Designing a minibinder against a MarR family regulator

A phenylalanine on one of the target's helices offers a broad, oily ring for a binder to lean on. Around it lie more hydrophobic side chains, a few charged and polar ones, and a loop rich in proline. The target is a MarR family transcriptional regulator from Pseudonocardiaceae, possibly just one domain of it. Every structure and outcome here is computed, and none has been tested at the bench.

Here is the target: MAMNDPSLALIEHALGRLRRNQTRRSLGKIAEQHPPAQVDLSLIPVLYAVEEGAEAGTEGVTVGLVAERIGLDPSRASRMVGSAIQAGYVERVASQTDGRRIQLRLTDAGAKLAEEAHKFRQAFLGQAIAHWSEHDRTELARLFSRFTEDLSKTDPC

And here is the starting binder, 64 residues long: GLSREQRAALAKFLNADGDEDAMFKIYMAIKSNPDKEEEIIREIAEELGMDYEDVYQAIMSLMQ

This is the structural model for those sequences.
């Protein structure tokens, strides 16, 4: 049993800080009290799930895949996908190999909204590490991507 | 650049509960409702216990 691995302790502590919830949730309340006039931002996770594209070796993005990616049961995911379609962000397309299979794709409006959210998130991250060297930012990107990929290969049982 | 106080406001904003979507929602609310900008920023400043101008500059830096 390895008892003194300081690298693992630092990683554990860093992960804990990333997951840490503030006891104050007032920024969320402020956001909720001032909804954007013409967009339902609760749909952003659906847009990200569709944008990510098909899994390797599969034909397209289905409602089932979206449910998996956003962590909701299929019926809730189906309702959110329907809302995204009704809002004009997502569209249904028939499979080219099996016309009975329905796949999902971002509309131009959905792609634009997803792009804006990505740009904001990247600006957010950039401000947090603005004082880092380019080398350190590149190394974090490489190592963190490798770390999350390795974690995704771990059998959750 | 940001002043020391503005960096502190940005740091508090970045470390407010881990709902990254809340910060994006606030950005979009300001963008789509410019008449509400002062009200929203004042509410954030009161919640964070910080000066309005420092919060304003921190948020605007994210919109660049």
């Amino acid at each position: 049993m390895a008892m003194n691995d300081p690298s693992l302790a630092l990683i554990e502590h860093a992960l804990g800080r990333l997951r840490r919830n503030q006891t104050r949730r007032s920024l969320g309340k402020i956001a909720e009290q001032h909804p954007p006039a013409q967009v339902d931002l609760s749909l952003i996770p659906v847009l990200y799930a569709v944008e990510e594209g098909a899994e390797a070796g599969t034909e397209g993005v289905t409602v089932g895949l979206v449910a998996e990616r956003i962590g909701l049961d299929p019926s809730r995911a189906s309702r959110m996908v329907g809302s995204a379609i009704q809002a004009g962000y997502v569209e249904r397309v028939a499979s080219q190999t099996d016309g009975r299979r329905i796949q999902l794709r971002l509309t131009d409006a959905g792609a634009k909204l997803a792009e804006e959210a990505h740009k904001f998130r990247q600006a957010f991250l950039g401000q947090a590490i603005a004082h880092w060297s380019e080398h350190d930012r590149t190394e974090l990107a490489r190592l963190f991507s490798r770390f999350t990929e390795d974690l995704s290969k771990t059998d959750p049982c | 650049g940001l002043s020391r106080e503005q960096r502190a406001a940005l740091a508090k904003f970045l470390n407010a509960d881990g709902d990254e979507d809340a910060m994006f929602k606030i950005y979009m609310a300001i963008k789509s409702n410019p008449d509400k900008e002062e009200e929203i920023i004042r509410e954030i400043a009161e919640e964070l216990g910080m000066d309005y101008e420092d919060v304003y500059q921190a948020i605007m830096s994210l919109m660049q």

That ring is the target's Phe120, and the binder's second helix meets it through Met23, Phe24 and Tyr27. Each round mutates the best binder so far, which we call the reference.

We begin with E20P and S32T, whose predicted effect is strongly positive. The binder's Glu20 had a salt bridge with the target's Arg121; proline gives that up and rests against the target's Phe124. Ser32 only touched the target's Pro36, whereas threonine hydrogen-bonds to the backbone of neighboring Ala37. Proline may also suit the start of the second helix, but we cannot divide the credit. This design becomes the reference.

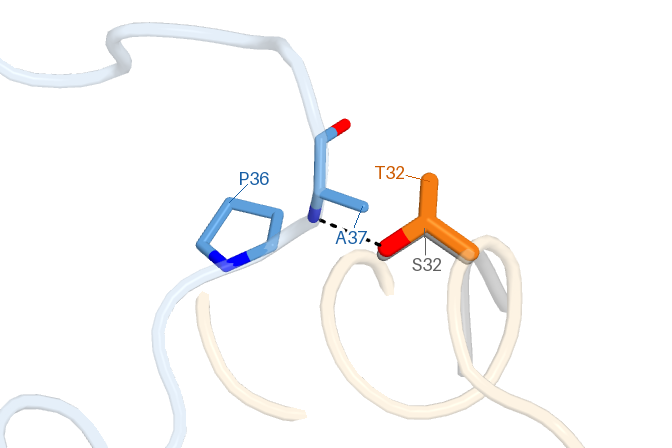
S32T beside Pro36 and Ala37, with the old side chain gray, the new one orange and target residues blue, as in all close-ups. The close-ups each come from a single predicted structure, whose polar contacts are dashed; only those that persist from model to model count as bonds in the text.

Round two, L14I, leaves predicted binding about the same. In the first helix, leucine lay against the target's Gln127, and isoleucine turns to Phe124, while the binder's Asp17 loses a backbone hydrogen bond to the target. Gains and losses may cancel, and the reference stays.

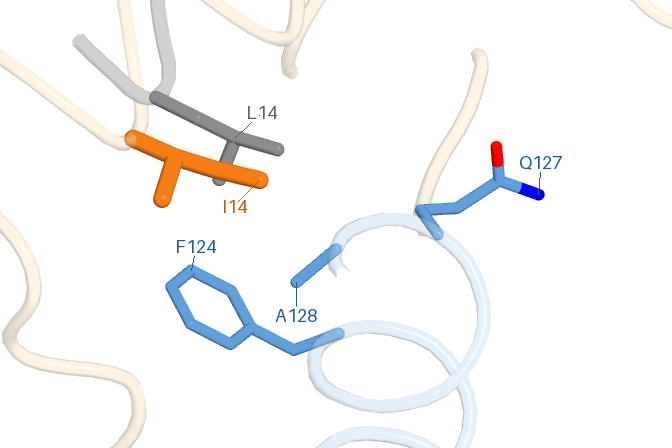
L14I with the target's Phe124, Gln127 and Ala128.

Next come A11Q and M63G, and the predicted effect is neutral. Glutamine reaches the target's Gln127 with a hydrogen bond that alanine could not make, and glycine, in the last helix, merely grazes Phe120. The binder's Tyr27, meanwhile, loses its hydrogen bond to the target's Glu116. Neither mutation is kept.

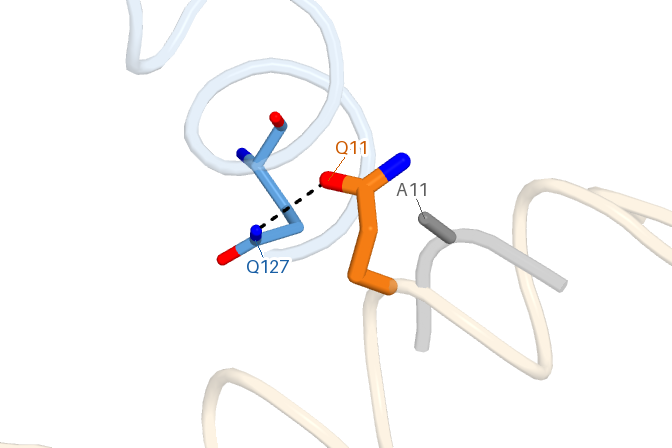
A11Q with the target's Gln127.

R7S, in round four, makes no real difference to the prediction. Neither arginine nor serine holds a steady contact from this spot in the first helix, so we keep the reference.

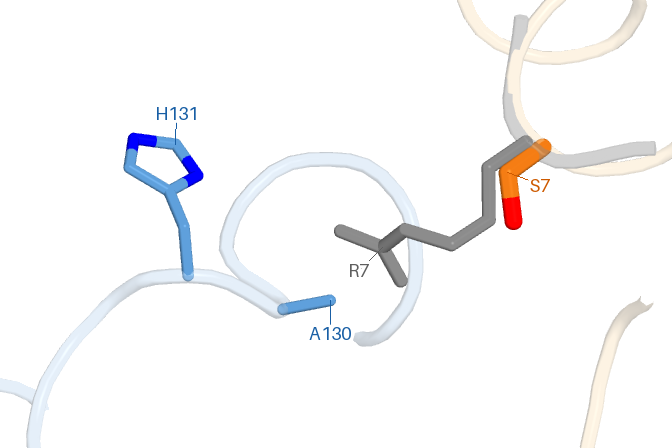
R7S with the target's Ala130 and His131.

Round five combines L14V, D17W, G18Y and F24M, and is predicted to destabilize the complex severely. The new loop aromatics both reach the target's Phe124, but Asp17's hydrogen bond to the target's Ser26 backbone goes, and valine loses touch with Gln127. Methionine also covers less of the patch that held the binder's Phe24. Any of these could contribute, and all are dropped.

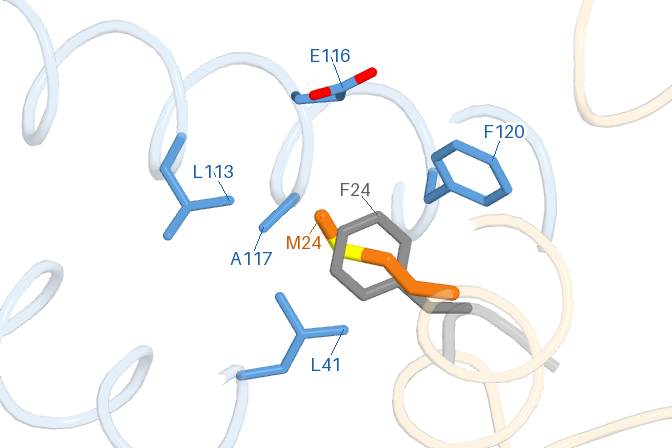
F24M among the target's Leu41, Leu113, Glu116, Ala117 and Phe120.

With N33W and E47F, the predicted effect is sharply negative. The binder's Asn33 skirted the target's proline-rich loop, and Glu47, in the third helix, lay against the target's Ser26 and Ile30. The variant cannot be placed reliably, so crowding by the two large rings is only a guess. We discard it.

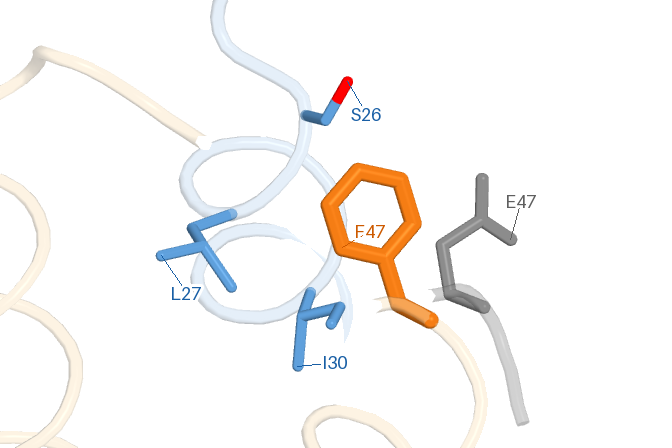
E47F with the target's Ser26, Leu27 and Ile30.

Round seven, with R7M, M23L, N33D and E43K, is predicted to weaken binding greatly. Lysine preserves the hydrogen bond Glu43 made to the target's His34, and positions 7 and 33 have little contact either way. Leucine, however, hardly reaches Phe120, where methionine sat snugly, and the binder's Tyr27 loses its hydrogen bond. Looser packing is a plausible cause, and the reference stands.

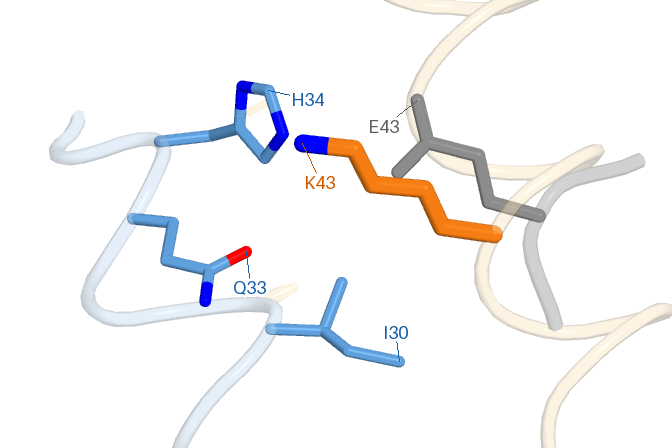
E43K with the target's Ile30, Gln33 and His34.

Then we have L14I, P20G, T32N and K36A, with a large negative predicted effect. No dependable arrangement emerges. L14I was harmless alone, which points toward the others: glycine removes the ring that met the target's Phe124, asparagine replaces the threonine bonded to Ala37, and alanine removes a lysine near His34. None is retained.

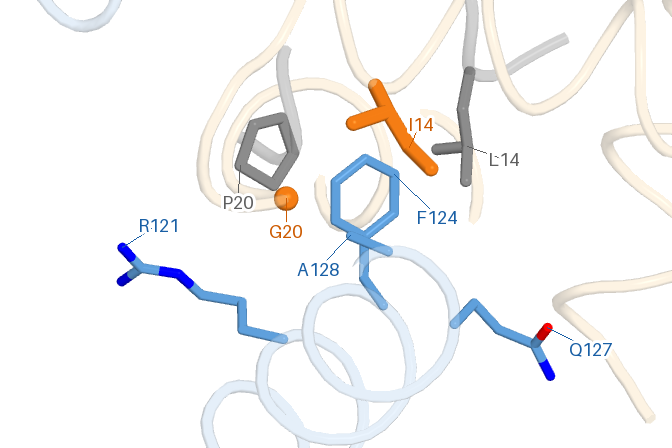
L14I and P20G with the target's Arg121, Phe124, Gln127 and Ala128.

In round nine, P20E, I26L, T32S and E47A are predicted to destabilize the complex substantially. The set undoes round one, reshapes a side chain lying on the target's Leu27 and Ala31, and trims the one meeting Ser26 and Ile30. Its placement is too uncertain for us to read new contacts, and we set it aside.

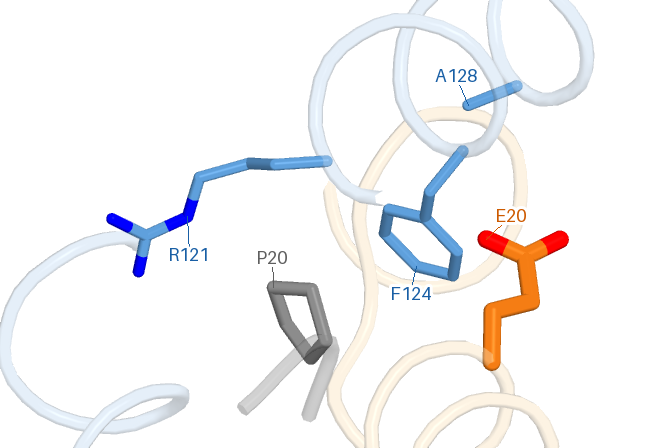
P20E, with the variant laid onto the earlier design's pose, beside the target's Arg121, Phe124 and Ala128.

Round ten brings A11Q, F13L, L14I and M63G, predicted to strengthen binding greatly. The binder's Gln11 hydrogen-bonds to the target's Gln127, Ile14 spans Phe124 and Gln127, and Leu62 gains the target's Ala123. Gly63 only brushes the surface, and Leu13 gives up phenylalanine's contact with the target's Leu27. Three of these mutations were neutral earlier, so F13L or the combination may matter, perhaps by letting the first helix settle differently. This is our new reference.

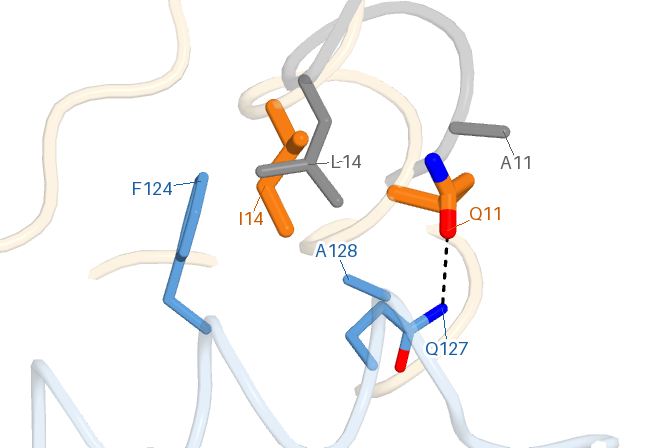
L14I and A11Q with the target's Phe124, Gln127 and Ala128.

For N33E, the predicted effect is negligible. The longer glutamate rests on the target's Ala37, which asparagine only skimmed, but this peripheral contact seems to add little. Asparagine stays.

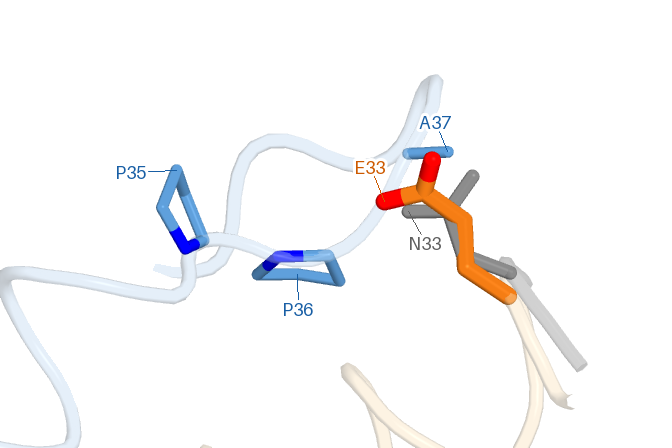
N33E with the target's Pro35, Pro36 and Ala37.

Round twelve pairs P20K with I26M, and the complex is predicted to be far less stable. Methionine keeps isoleucine's partners and adds the target's Ile30, but lysine abandons proline's hold on Arg121 and Phe124. The binder's Gln11 and Asp17 lose hydrogen bonds too, suggesting a disturbance that spreads beyond the mutated sites. The pair is rejected.

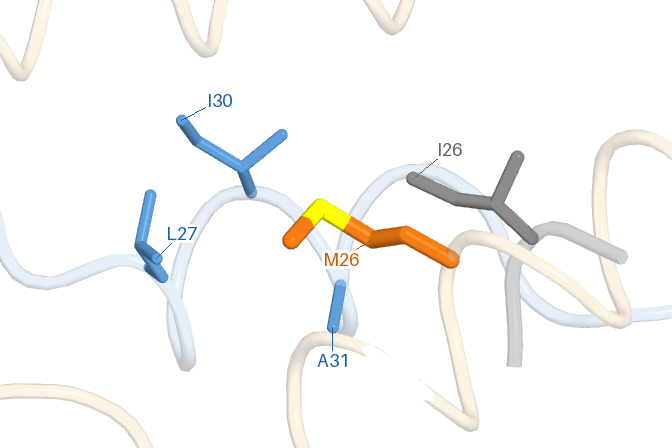
I26M with the target's Leu27, Ile30 and Ala31.

R7Y, I14M, T32L and L62M together leave predicted binding essentially level. Tyrosine trades a hydrogen bond with the target's Gln127 for packing, and both methionines keep their predecessors' partners. Leucine loses threonine's bond to Ala37 but reaches the target's Gln38 and Val39, with a backbone hydrogen bond to the former. So threonine is not the only workable choice there, although the reference is unchanged.

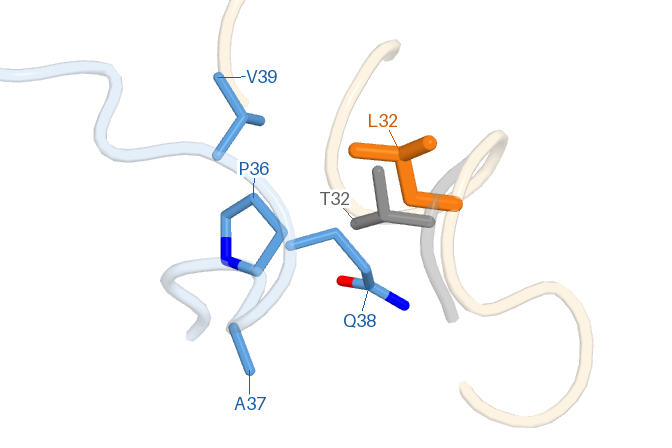
T32L with the target's Pro36, Ala37, Gln38 and Val39.

Round fourteen is L10Q, and its predicted effect is positive. Both side chains lie against the target's Gln127, and an amide may suit that polar neighbor better. Elsewhere, the binder's Phe24 gains the target's Ile44, and its Glu43 closes on His34. The local contacts alone do not explain the gain, but we carry Gln10 into the reference.

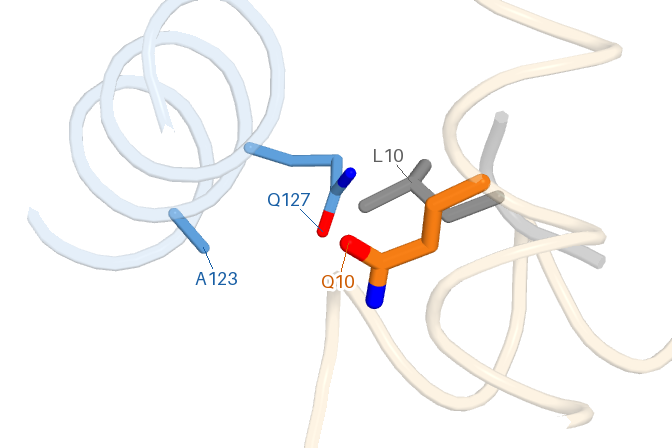
L10Q with the target's Ala123 and Gln127.

Now take F24Y, M28V, I40Y and E47G, which are predicted to weaken binding markedly. Both tyrosines keep the old partners, and valine still meets the target's Leu41, but glycine loses Ile30 and nearly leaves Ser26. That gap may be costly, as may a hydroxyl in Phe24's largely hydrophobic niche. We keep none of them.

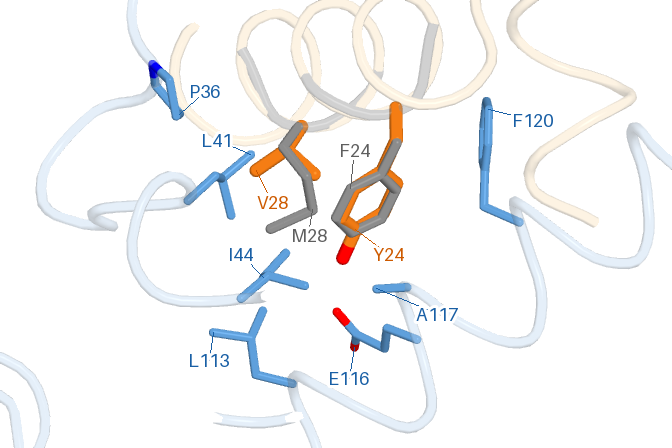
F24Y and M28V with the target's Pro36, Leu41, Ile44, Leu113, Glu116, Ala117 and Phe120.

T32I and K36M, in round sixteen, have a strongly negative predicted effect. Isoleucine lacks the hydroxyl for bonding to the target's Ala37, yet so did the tolerated leucine, and Lys36 had scarcely any contact to lose. With no trustworthy model of the complex, the cause remains open, and the reference holds.

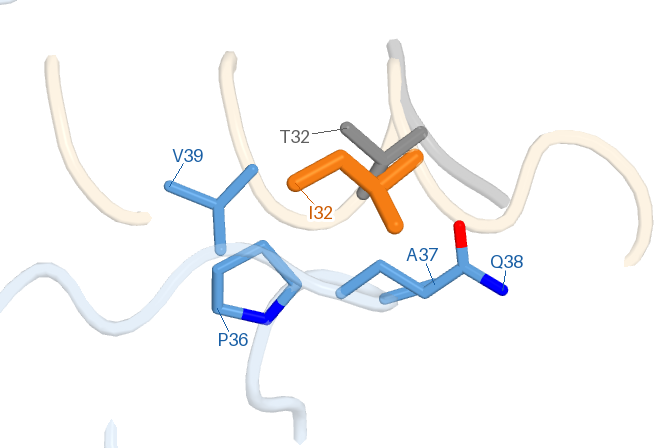
T32I, with the variant laid onto the earlier design's pose, beside the target's Pro36, Ala37, Gln38 and Val39.

Round seventeen, L62H, is predicted to destabilize the complex. Leucine touched the target's Phe120, Ala123 and Phe124; histidine misses Phe124, and the binder's Gln10 and Gln11 lose contacts with Gln127. A polar ring probably fits this oily surface less well, so leucine remains.

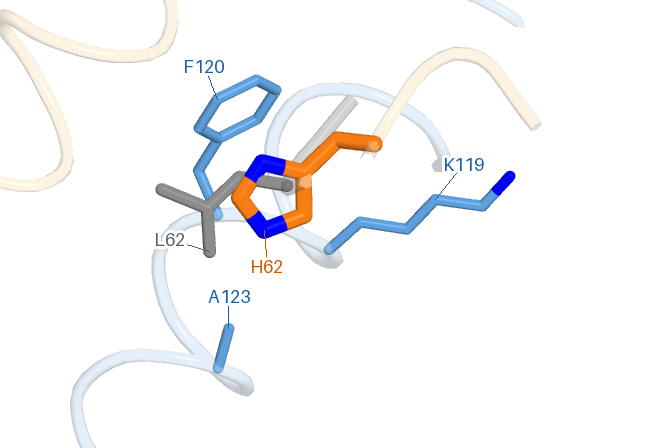
L62H, with the old binder laid onto the new pose, beside the target's Lys119, Phe120 and Ala123.

With P20D, K31E, E47D and L62M, binding is predicted to weaken a great deal. The binder's Lys31 formed a salt bridge with the target's Glu116, and glutamate puts like charges together instead. Asp20 leaves the target's Phe124, Asp47 bonds to Ser26 but loses Ile30, and Met62 makes only glancing contact. Repulsion is one likely cause among several, and the variant is dropped.

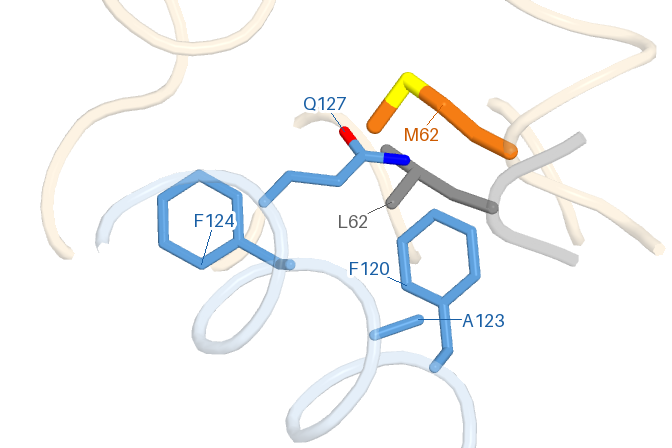
L62M with the target's Phe120, Ala123, Phe124 and Gln127.

The best design overall is therefore the one from round fourteen, with a confidently modelled interface and much stronger predicted binding than the start. It carries L10Q, A11Q, F13L, L14I, E20P, S32T and M63G.

Here is its sequence: GLSREQRAAQQKLINADGDPDAMFKIYMAIKTNPDKEEEIIREIAEELGMDYEDVYQAIMSLGQ

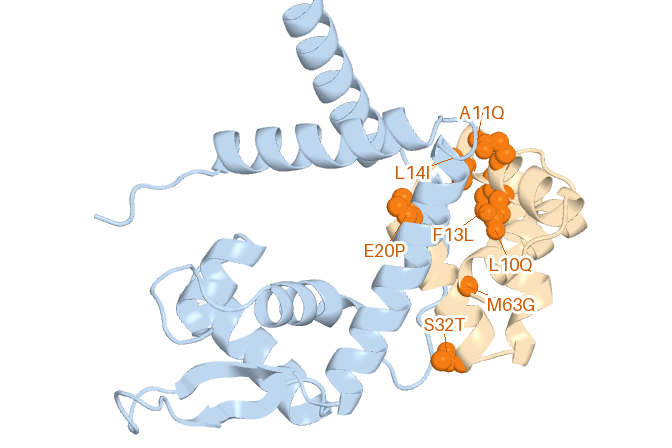
The whole final complex, with the target pale blue, the binder pale orange and side chains that differ from the start as orange spheres.

So what does this target want? The predictions favor hydrophobic cover for its Phe120 and Phe124, supplied by the binder's Ile14, Pro20, Met23, Phe24, Tyr27 and Leu62, and for its Leu27 and Ile30, supplied by Ile26 and Ile44. Around that core, they favor glutamines at binder positions 10 and 11 facing Gln127, an aspartate at 17 bonding to the target's backbone, and a lysine at 31 opposite Glu116. At 32, threonine bonds to the target's loop, though leucine can also be accommodated.

The predictions argue against histidine at 62 and, less directly, against an acid facing Glu116 or replacing the binder's Pro20, Phe24 or Glu47. Those latter changes always came with others, so treat them as cautions whose individual costs are unknown.